# Substitutions in a nanobody against a PilZ domain protein

A tryptophan, flanked by a valine and a glutamate, stands on a β-strand of the target, a PilZ domain-containing protein from Vibrionaceae. The binder modelled against this site is a nanobody, with three variable loops (CDR1, CDR2 and CDR3) on a conserved framework.

Target sequence: MEQKKSQQQAQDTDQEEEEQKRSFFRLRYLEQDMPFIVCGNSTFKVCEVSEHGIRISVKDKVEPEEPVAGTIQFESGVWEIQGRTIRREEDELIIQLFQPIELKLINGEQLRLRRKYSRD

Starting nanobody: QWQLVESGGGLVQAGGSLRLSCTASGFTSIPKDMGWYRQTAGNEREWVALIKLGGSAYYADSVKGRFTISRDNAKNTVYLQMNSLKPEDTAVYYCTAAIRIGRRGSDLYWGQGTPVTVSS

This is the structural model for those sequences.
């Protein structure tokens, strides 16, 4: 699919599952693309972000304290989060955020990844 | 007008050392976080190190034990001491500064980059 059609489909995604997708948009990273979160004295890779939640890798690390508080280092900006762990799946901790991540930061990450992996 | 001015890059043999510097000026406030990213040919920028205003330092796994980040807040300058350099460390190194823009967010600013080449 052409990149222009993908961008139109991403904006028309507001129209396909549209009315529900904005509150549930999720960006899953490949390991090499994962941003990091700083929590206290530790860093964790961020496996997935959405407006209201994140997944972090806790493999071979002590889980962060509750409530989870930290800063996520996105390419275009840094976002302070607070949240609670709602469950663990294998080596990933699923955290529900008390306040949402600004959508422009998530959209910026999607654009960064699209540019990195785009084809003609 | 703001500036992030990097220096200290160059050509070095494997096993050698370099020290990068980056001075921030013209920003409206002291950077909350300062850090370093790097970009190898054909790849996205990858995070290398971060230092908070209070001095806490964090590193990507690939550079732990070899690289040290420090900052001099009086000079608004961040340093990256790179020891035991490997050919895989060859990249353009970018300085970053996070400038607070609200209660939870910061904008991330980027320097022009300083090339580092590690010959085998």
């Amino acid at each position: 699919m052409e990149q222009k059609k993908s961008q139109q489909q991403a904006q028309d995604t507001d129209q396909e599952e549209e009315e529900q997708k904005r509150s549930f948009f999720r960006l899953r990273y490949l390991e090499q693309d994962m941003p990091f979160i700083v929590c206290g004295n530790s860093t964790f890779k961020v496996c997935e972000v959405s407006e209201h939640g994140i997944r972090i890798s806790v493999k071979d690390k002590v889980e962060p304290e509750e409530p989870v508080a930290g800063t996520i280092q996105f390419e275009s900006g840094v976002w302070e989060i607070q949240g609670r762990t709602i469950r663990r799946e294998e080596d990933e901790l699923i955290i529900q955020l008390f306040q949402p991540i600004e959508l422009k930061l998530i959209n910026g990450e999607q654009l960064r990844l699209r540019r990195k992996y785009s084809r003609d | 007008q703001w500036q992030l001015v990097e220096s200290g890059g160059g050509l070095v043999q494997a096993g050698g050392s370099l020290r990068l510097s980056c001075t921030a000026s013209g920003f409206t406030s002291i950077p909350k976080d300062m850090g370093w990213y790097r970009q190898t040919a054909g790849n996205e920028r990858e995070w290398v190190a971060l230092i908070k205003l209070g001095g806490s330092a964090y590193y990507a796994d690939s550079v732990k034990g070899r690289f040290t980040i420090s900052r001099d807040n009086a000079k608004n300058t961040v340093y990256l001491q790179m020891n035991s350099l490997k050919p895989e460390d060859t990249a353009v190194y970018y300085c970053t500064a996070a400038i607070r823009i609200g209660r939870r967010g910061s904008d991330l600013y980027w320097g022009q980059g300083t090339p580092v080449t590690v010959s085998s």

Numbering runs sequentially along each chain and follows no antibody convention. Both the structures and the effects of substitutions are computed, with nothing measured in a laboratory. Each candidate is compared with the parent sequence, meaning the best design so far.

## Candidate 1: G105L

Gly105, in the binder's CDR3, only grazes target Val78 and Trp79. With leucine here, the candidate is predicted to bind worse, and glycine stays. The complex cannot be modelled reliably; perhaps the loop as it stands cannot accommodate a larger, less flexible residue.

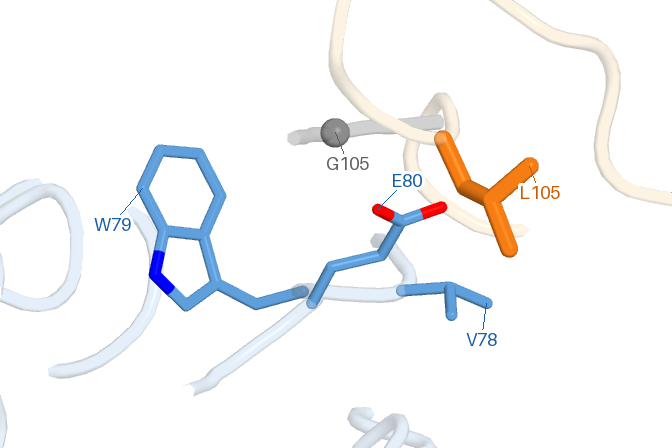
G105L laid onto the parent's pose, with the old residue gray, the new one orange, and target Val78, Trp79 and Glu80 blue. Each close-up shows one of several predicted models, with close polar atoms joined by dashes; the text counts only contacts that most of the models share.

## Candidate 2: R100K

Arg100 of CDR3 forms a salt bridge with target Glu80. The lysine variant is predicted to bind better and becomes the parent sequence. Lysine keeps the positive charge but hardly reaches Glu80 in this model, so the contacts do not explain the gain.

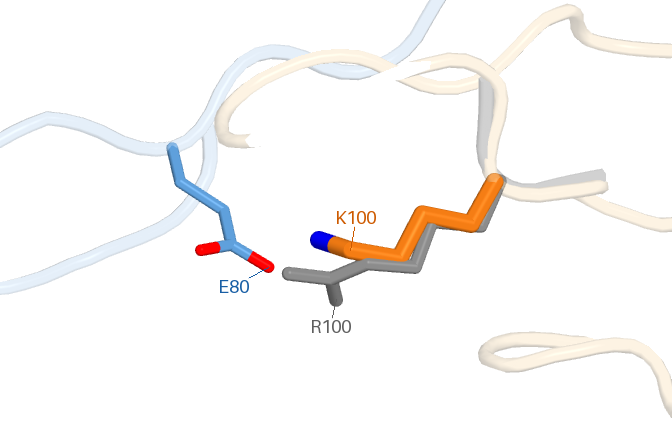
R100K with target Glu80.

## Candidate 3: R104L

In CDR3, Arg104 lies against target Trp79 and Gln99, and its backbone hydrogen-bonds to that of Glu80. Substituting leucine gives a design predicted to bind better, and R104L is carried forward.

Leu104 keeps those contacts and also rests against Glu80. Elsewhere, binder Tyr37 gains a hydrogen bond to target Gln73, while binder Leu50 and Leu108 pick up contacts with target Phe36 and Val78, respectively. A nonpolar side chain probably suits the tryptophan ring and may help the whole nanobody settle.

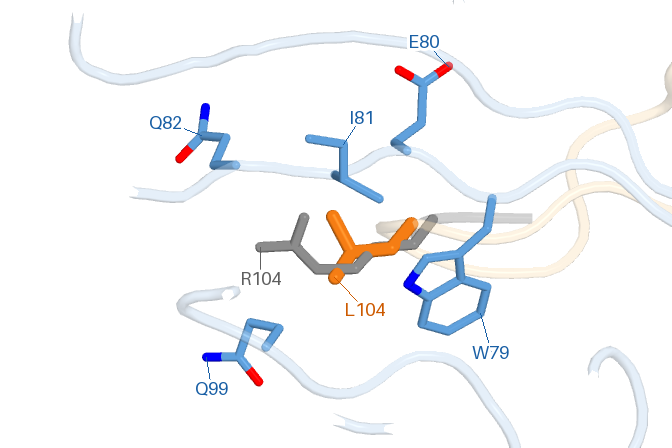
R104L with target Trp79, Glu80, Ile81, Gln82 and Gln99.

## Candidate 4: Y58G

Tyr58 of CDR2 covers target Val38, Gly40, Asn41 and Ser42, and hydrogen-bonds to the Gly40 backbone. The glycine candidate is predicted to bind far worse and is set aside. It has no dependable placement, plausibly because both the aromatic surface and the hydroxyl are gone.

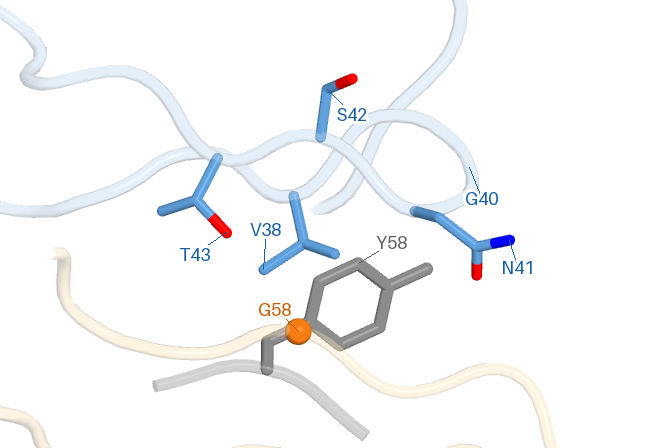
Y58G with target Val38, Gly40, Asn41, Ser42 and Thr43.

## Candidate 5: L50T

Leu50, also in CDR2, sits against target Phe36 and Val38. Predicted binding is far worse with threonine, so leucine remains. The new contacts are uncertain, but a shorter, polar side chain would be expected to cover this hydrophobic patch poorly.

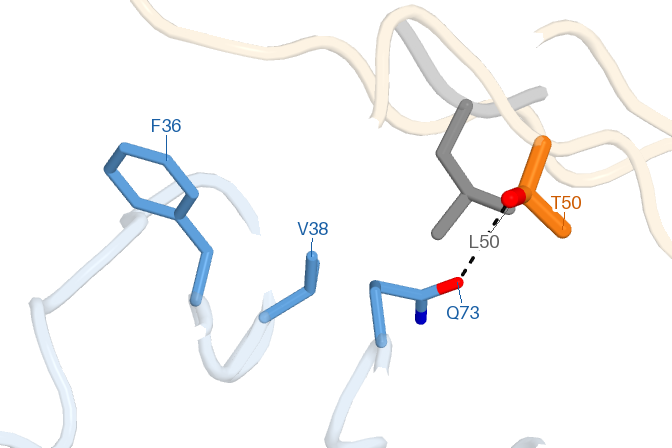
L50T with target Phe36, Val38 and Gln73.

## Candidate 6: L104K

Binder Leu104 contacts target Trp79, Glu80 and Gln99. Given lysine instead, the nanobody is predicted to bind far worse, and the parent sequence stands. No convincing complex emerges. Leucine has now outperformed both arginine and lysine, which suggests that this position prefers a nonpolar group to a positive charge.

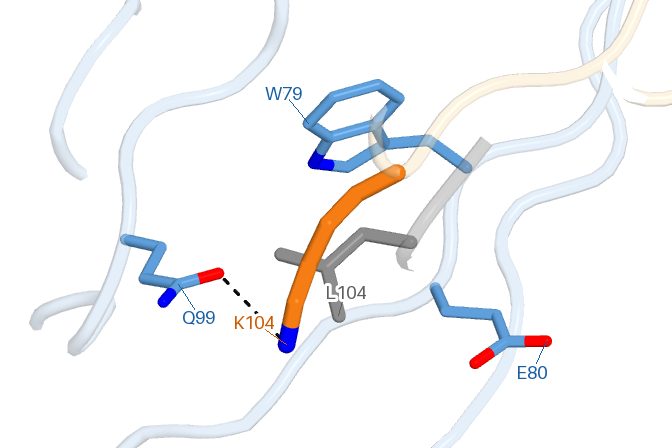
L104K with target Trp79, Glu80 and Gln99.

## Candidate 7: L50Y

Tyrosine replaces binder Leu50, which touches target Phe36 and Val38. This candidate is predicted to bind worse and is not kept.

Tyr50 meets target Val38, Thr71 and Gln73 and hydrogen-bonds to Thr71, but leaves Phe36. Binder Trp47 gains contact with target Val38, and binder Glu44 and Asp61 form salt bridges with target Lys116 and Lys61, respectively. However, binder Tyr37 loses its hydrogen bond to Gln73, and binder Tyr58 loses its bond to Gly40 and its contact with Asn41. The larger ring seems to shift the interface, costing more than the new contacts repay.

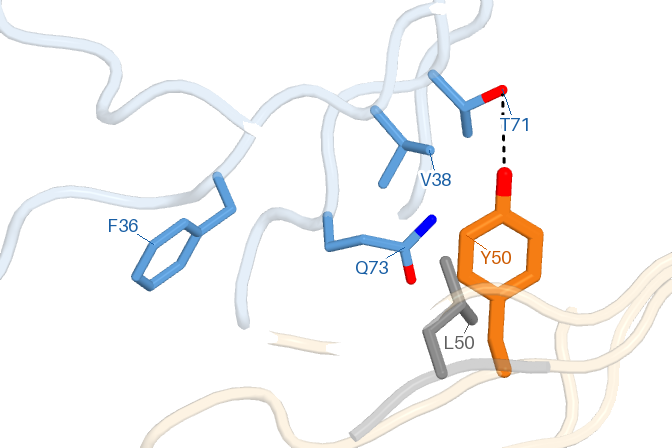
L50Y with target Phe36, Val38, Thr71 and Gln73.

## Candidate 8: Y58R

Binder Tyr58 spans target Val38 and the stretch from Gly40 to Ser42. The arginine variant is predicted to bind far worse, so tyrosine is retained. The variant's position on the target is unresolved. Since neither glycine nor a long, charged side chain serves, the ring and its hydroxyl probably matter more than size alone.

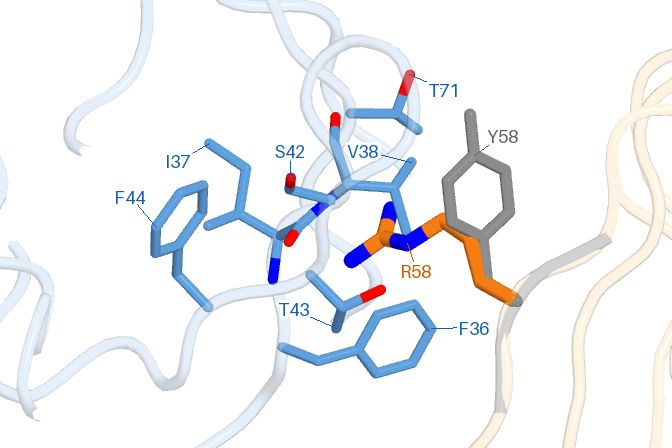
Y58R laid onto the parent's pose, with target residues including Phe36, Val38, Ser42 and Thr43.

## Candidate 9: K52D

Lys52 of CDR2 donates a hydrogen bond to target Thr71. Aspartate makes predicted binding far worse and is rejected. Without a trustworthy model of the complex, the likely explanation is that aspartate reverses the charge, shortens the reach and cannot donate that bond.

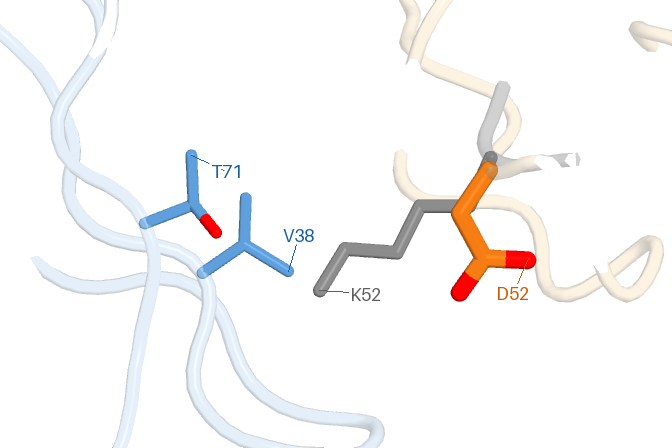
K52D with target Val38 and Thr71.

## Candidate 10: G105L

Binder Gly105 still brushes target Val78 and Trp79, in a loop that now carries Lys100 and Leu104. Here the leucine candidate is predicted to bind better, and it becomes the parent sequence.

The new side chain nestles against Trp79 and the target's own Leu105, probably extending the hydrophobic contact. Binder Glu44 gains a salt bridge with target Lys116, although it also approaches the like-charged target Asp33. The contrast with candidate 1 suggests that R100K, R104L or both allow the loop to accept this leucine.

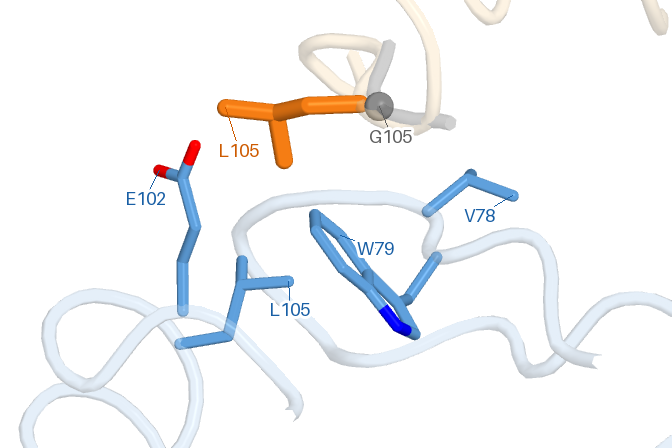
G105L with target Val78, Trp79, Glu102 and Leu105.

## Candidate 11: L50Y

In the current parent sequence, Leu50 rests on target Val38. With tyrosine, the design is predicted to bind far worse, and leucine stays. No bound arrangement is well supported. The CDR3 changes apparently do nothing to make room for a ring in this part of CDR2.

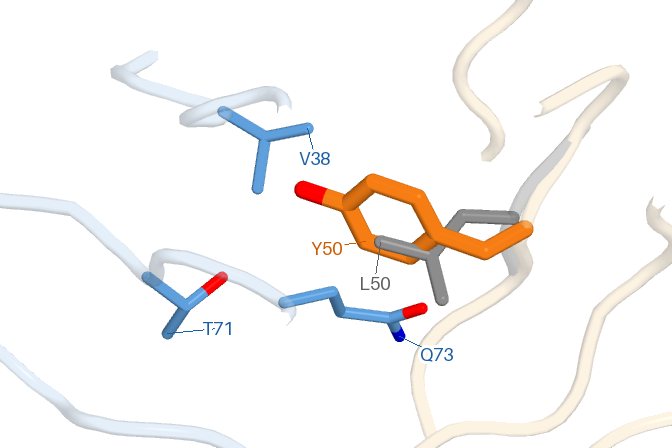
L50Y laid onto the parent's pose, with target Val38, Thr71 and Gln73.

## Candidate 12: I101T

Ile101 of CDR3 makes no consistent contact with the target. The threonine candidate is predicted to bind better, so I101T is carried forward. Thr101 has no regular partner on the target either, and binder Trp110 loses its packing against target Glu75. The contacts leave this improvement unexplained.

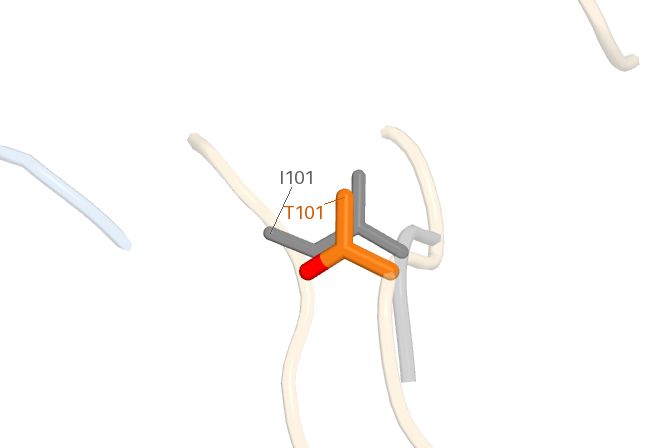
I101T, with no target residue near enough to be drawn.

## Candidate 13: D107W

Asp107 of CDR3 makes a salt bridge with target Lys104. Tryptophan yields a candidate predicted to bind far worse, and aspartate is kept. The variant cannot be placed with confidence; losing the charge pair, adding a bulky ring or both may be responsible.

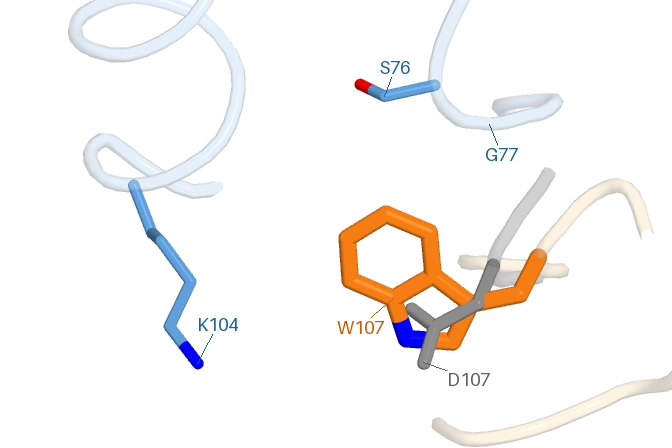
D107W with target Ser76, Gly77 and Lys104.

## Candidate 14: A98F

Ala98, near the start of CDR3, lightly touches target Val78. The phenylalanine variant is predicted to bind far worse and is dropped. Its contacts cannot be assigned, but the ring may crowd the space between CDR3 and the target strand. A light contact need not imply a cavity to fill.

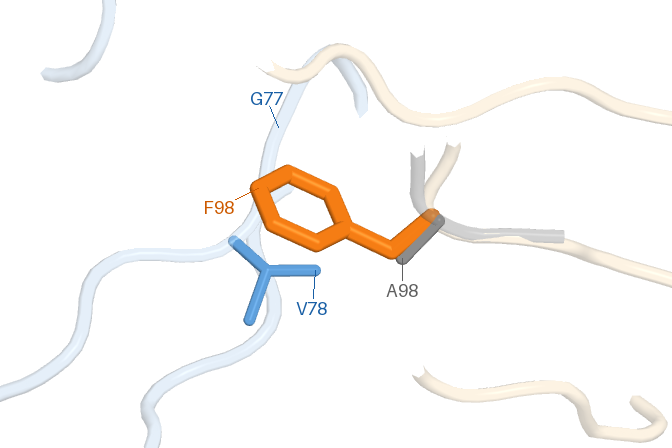
A98F laid onto the parent's pose, with target Gly77 and Val78.

## Candidate 15: S106L

Ser106 of CDR3 shares a backbone hydrogen bond with target Val78. Binding is predicted to be far worse with leucine, so serine remains. No reliable complex results. Although leucine has the same backbone groups, its bulk may keep them from lining up with the target strand.

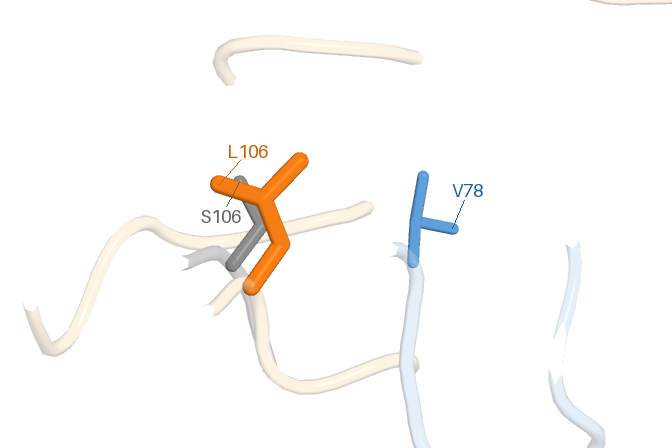
S106L with target Val78.

## Candidate 16: D33S

The binder's Asp33, in CDR1, skims target Thr71, Gln73 and Val78. The serine candidate is predicted to bind about as well as the parent sequence, which is retained. Ser33 brushes only Gln73. Binder Lys100 loses the salt bridge it makes with target Glu80 in the parent, and binder Leu108 loses contact with target Gly77. These losses appear to cost little or to be offset.

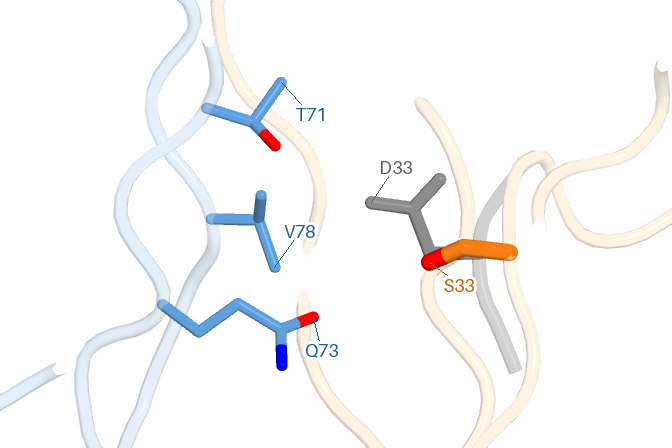
D33S with target Thr71, Gln73 and Val78.

## The resulting design

The best design overall is candidate 12, which combines R100K, I101T, R104L and G105L, all in CDR3. It is predicted to bind far better than the starting nanobody, and its interface is modelled with confidence.

Final sequence: QWQLVESGGGLVQAGGSLRLSCTASGFTSIPKDMGWYRQTAGNEREWVALIKLGGSAYYADSVKGRFTISRDNAKNTVYLQMNSLKPEDTAVYYCTAAIKTGRLLSDLYWGQGTPVTVSS

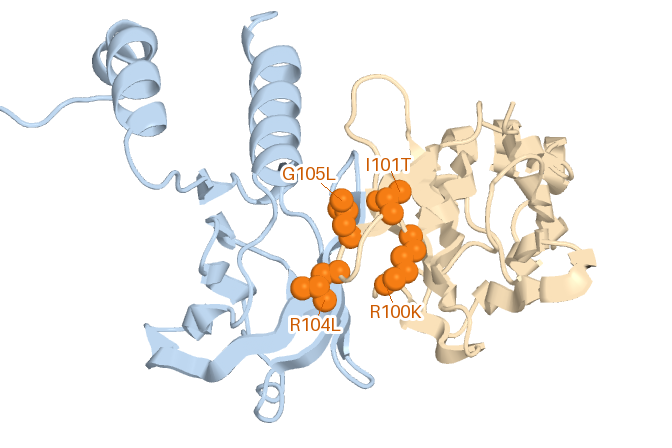
The whole final complex, with the target pale blue, the binder pale orange and the side chains that differ from the start as orange spheres.

## What this target wants from a binder

The predictions favor a CDR3 that runs alongside the Trp79 strand, with binder Leu104, Ser106 and Leu108 making backbone hydrogen bonds to target Glu80, Val78 and Ser76, respectively. Leucines at binder positions 104 and 105 suit Trp79, although the second helps only in the already altered loop. Lysine at 100 and threonine at 101 are preferred for reasons the contacts leave open. Salt bridges accompany this pairing, joining binder Lys32 and Lys100 to target Glu80, and binder Asp107 to target Lys104.

In CDR2, the predictions favor a medium-sized nonpolar Leu50 on target Phe36 and Val38, an aromatic Tyr58 bonded to the target Gly40 backbone, and lysine over aspartate at 52. Framework residues Tyr37, Glu44, Trp47 and Trp110 complete the modelled interface but remain untested.

The binder changes to avoid, on these predictions, are added bulk at 98, 106 or 107, positive charge at 104, negative charge at 52, a smaller polar or larger aromatic residue at 50, and loss of the tyrosine at 58.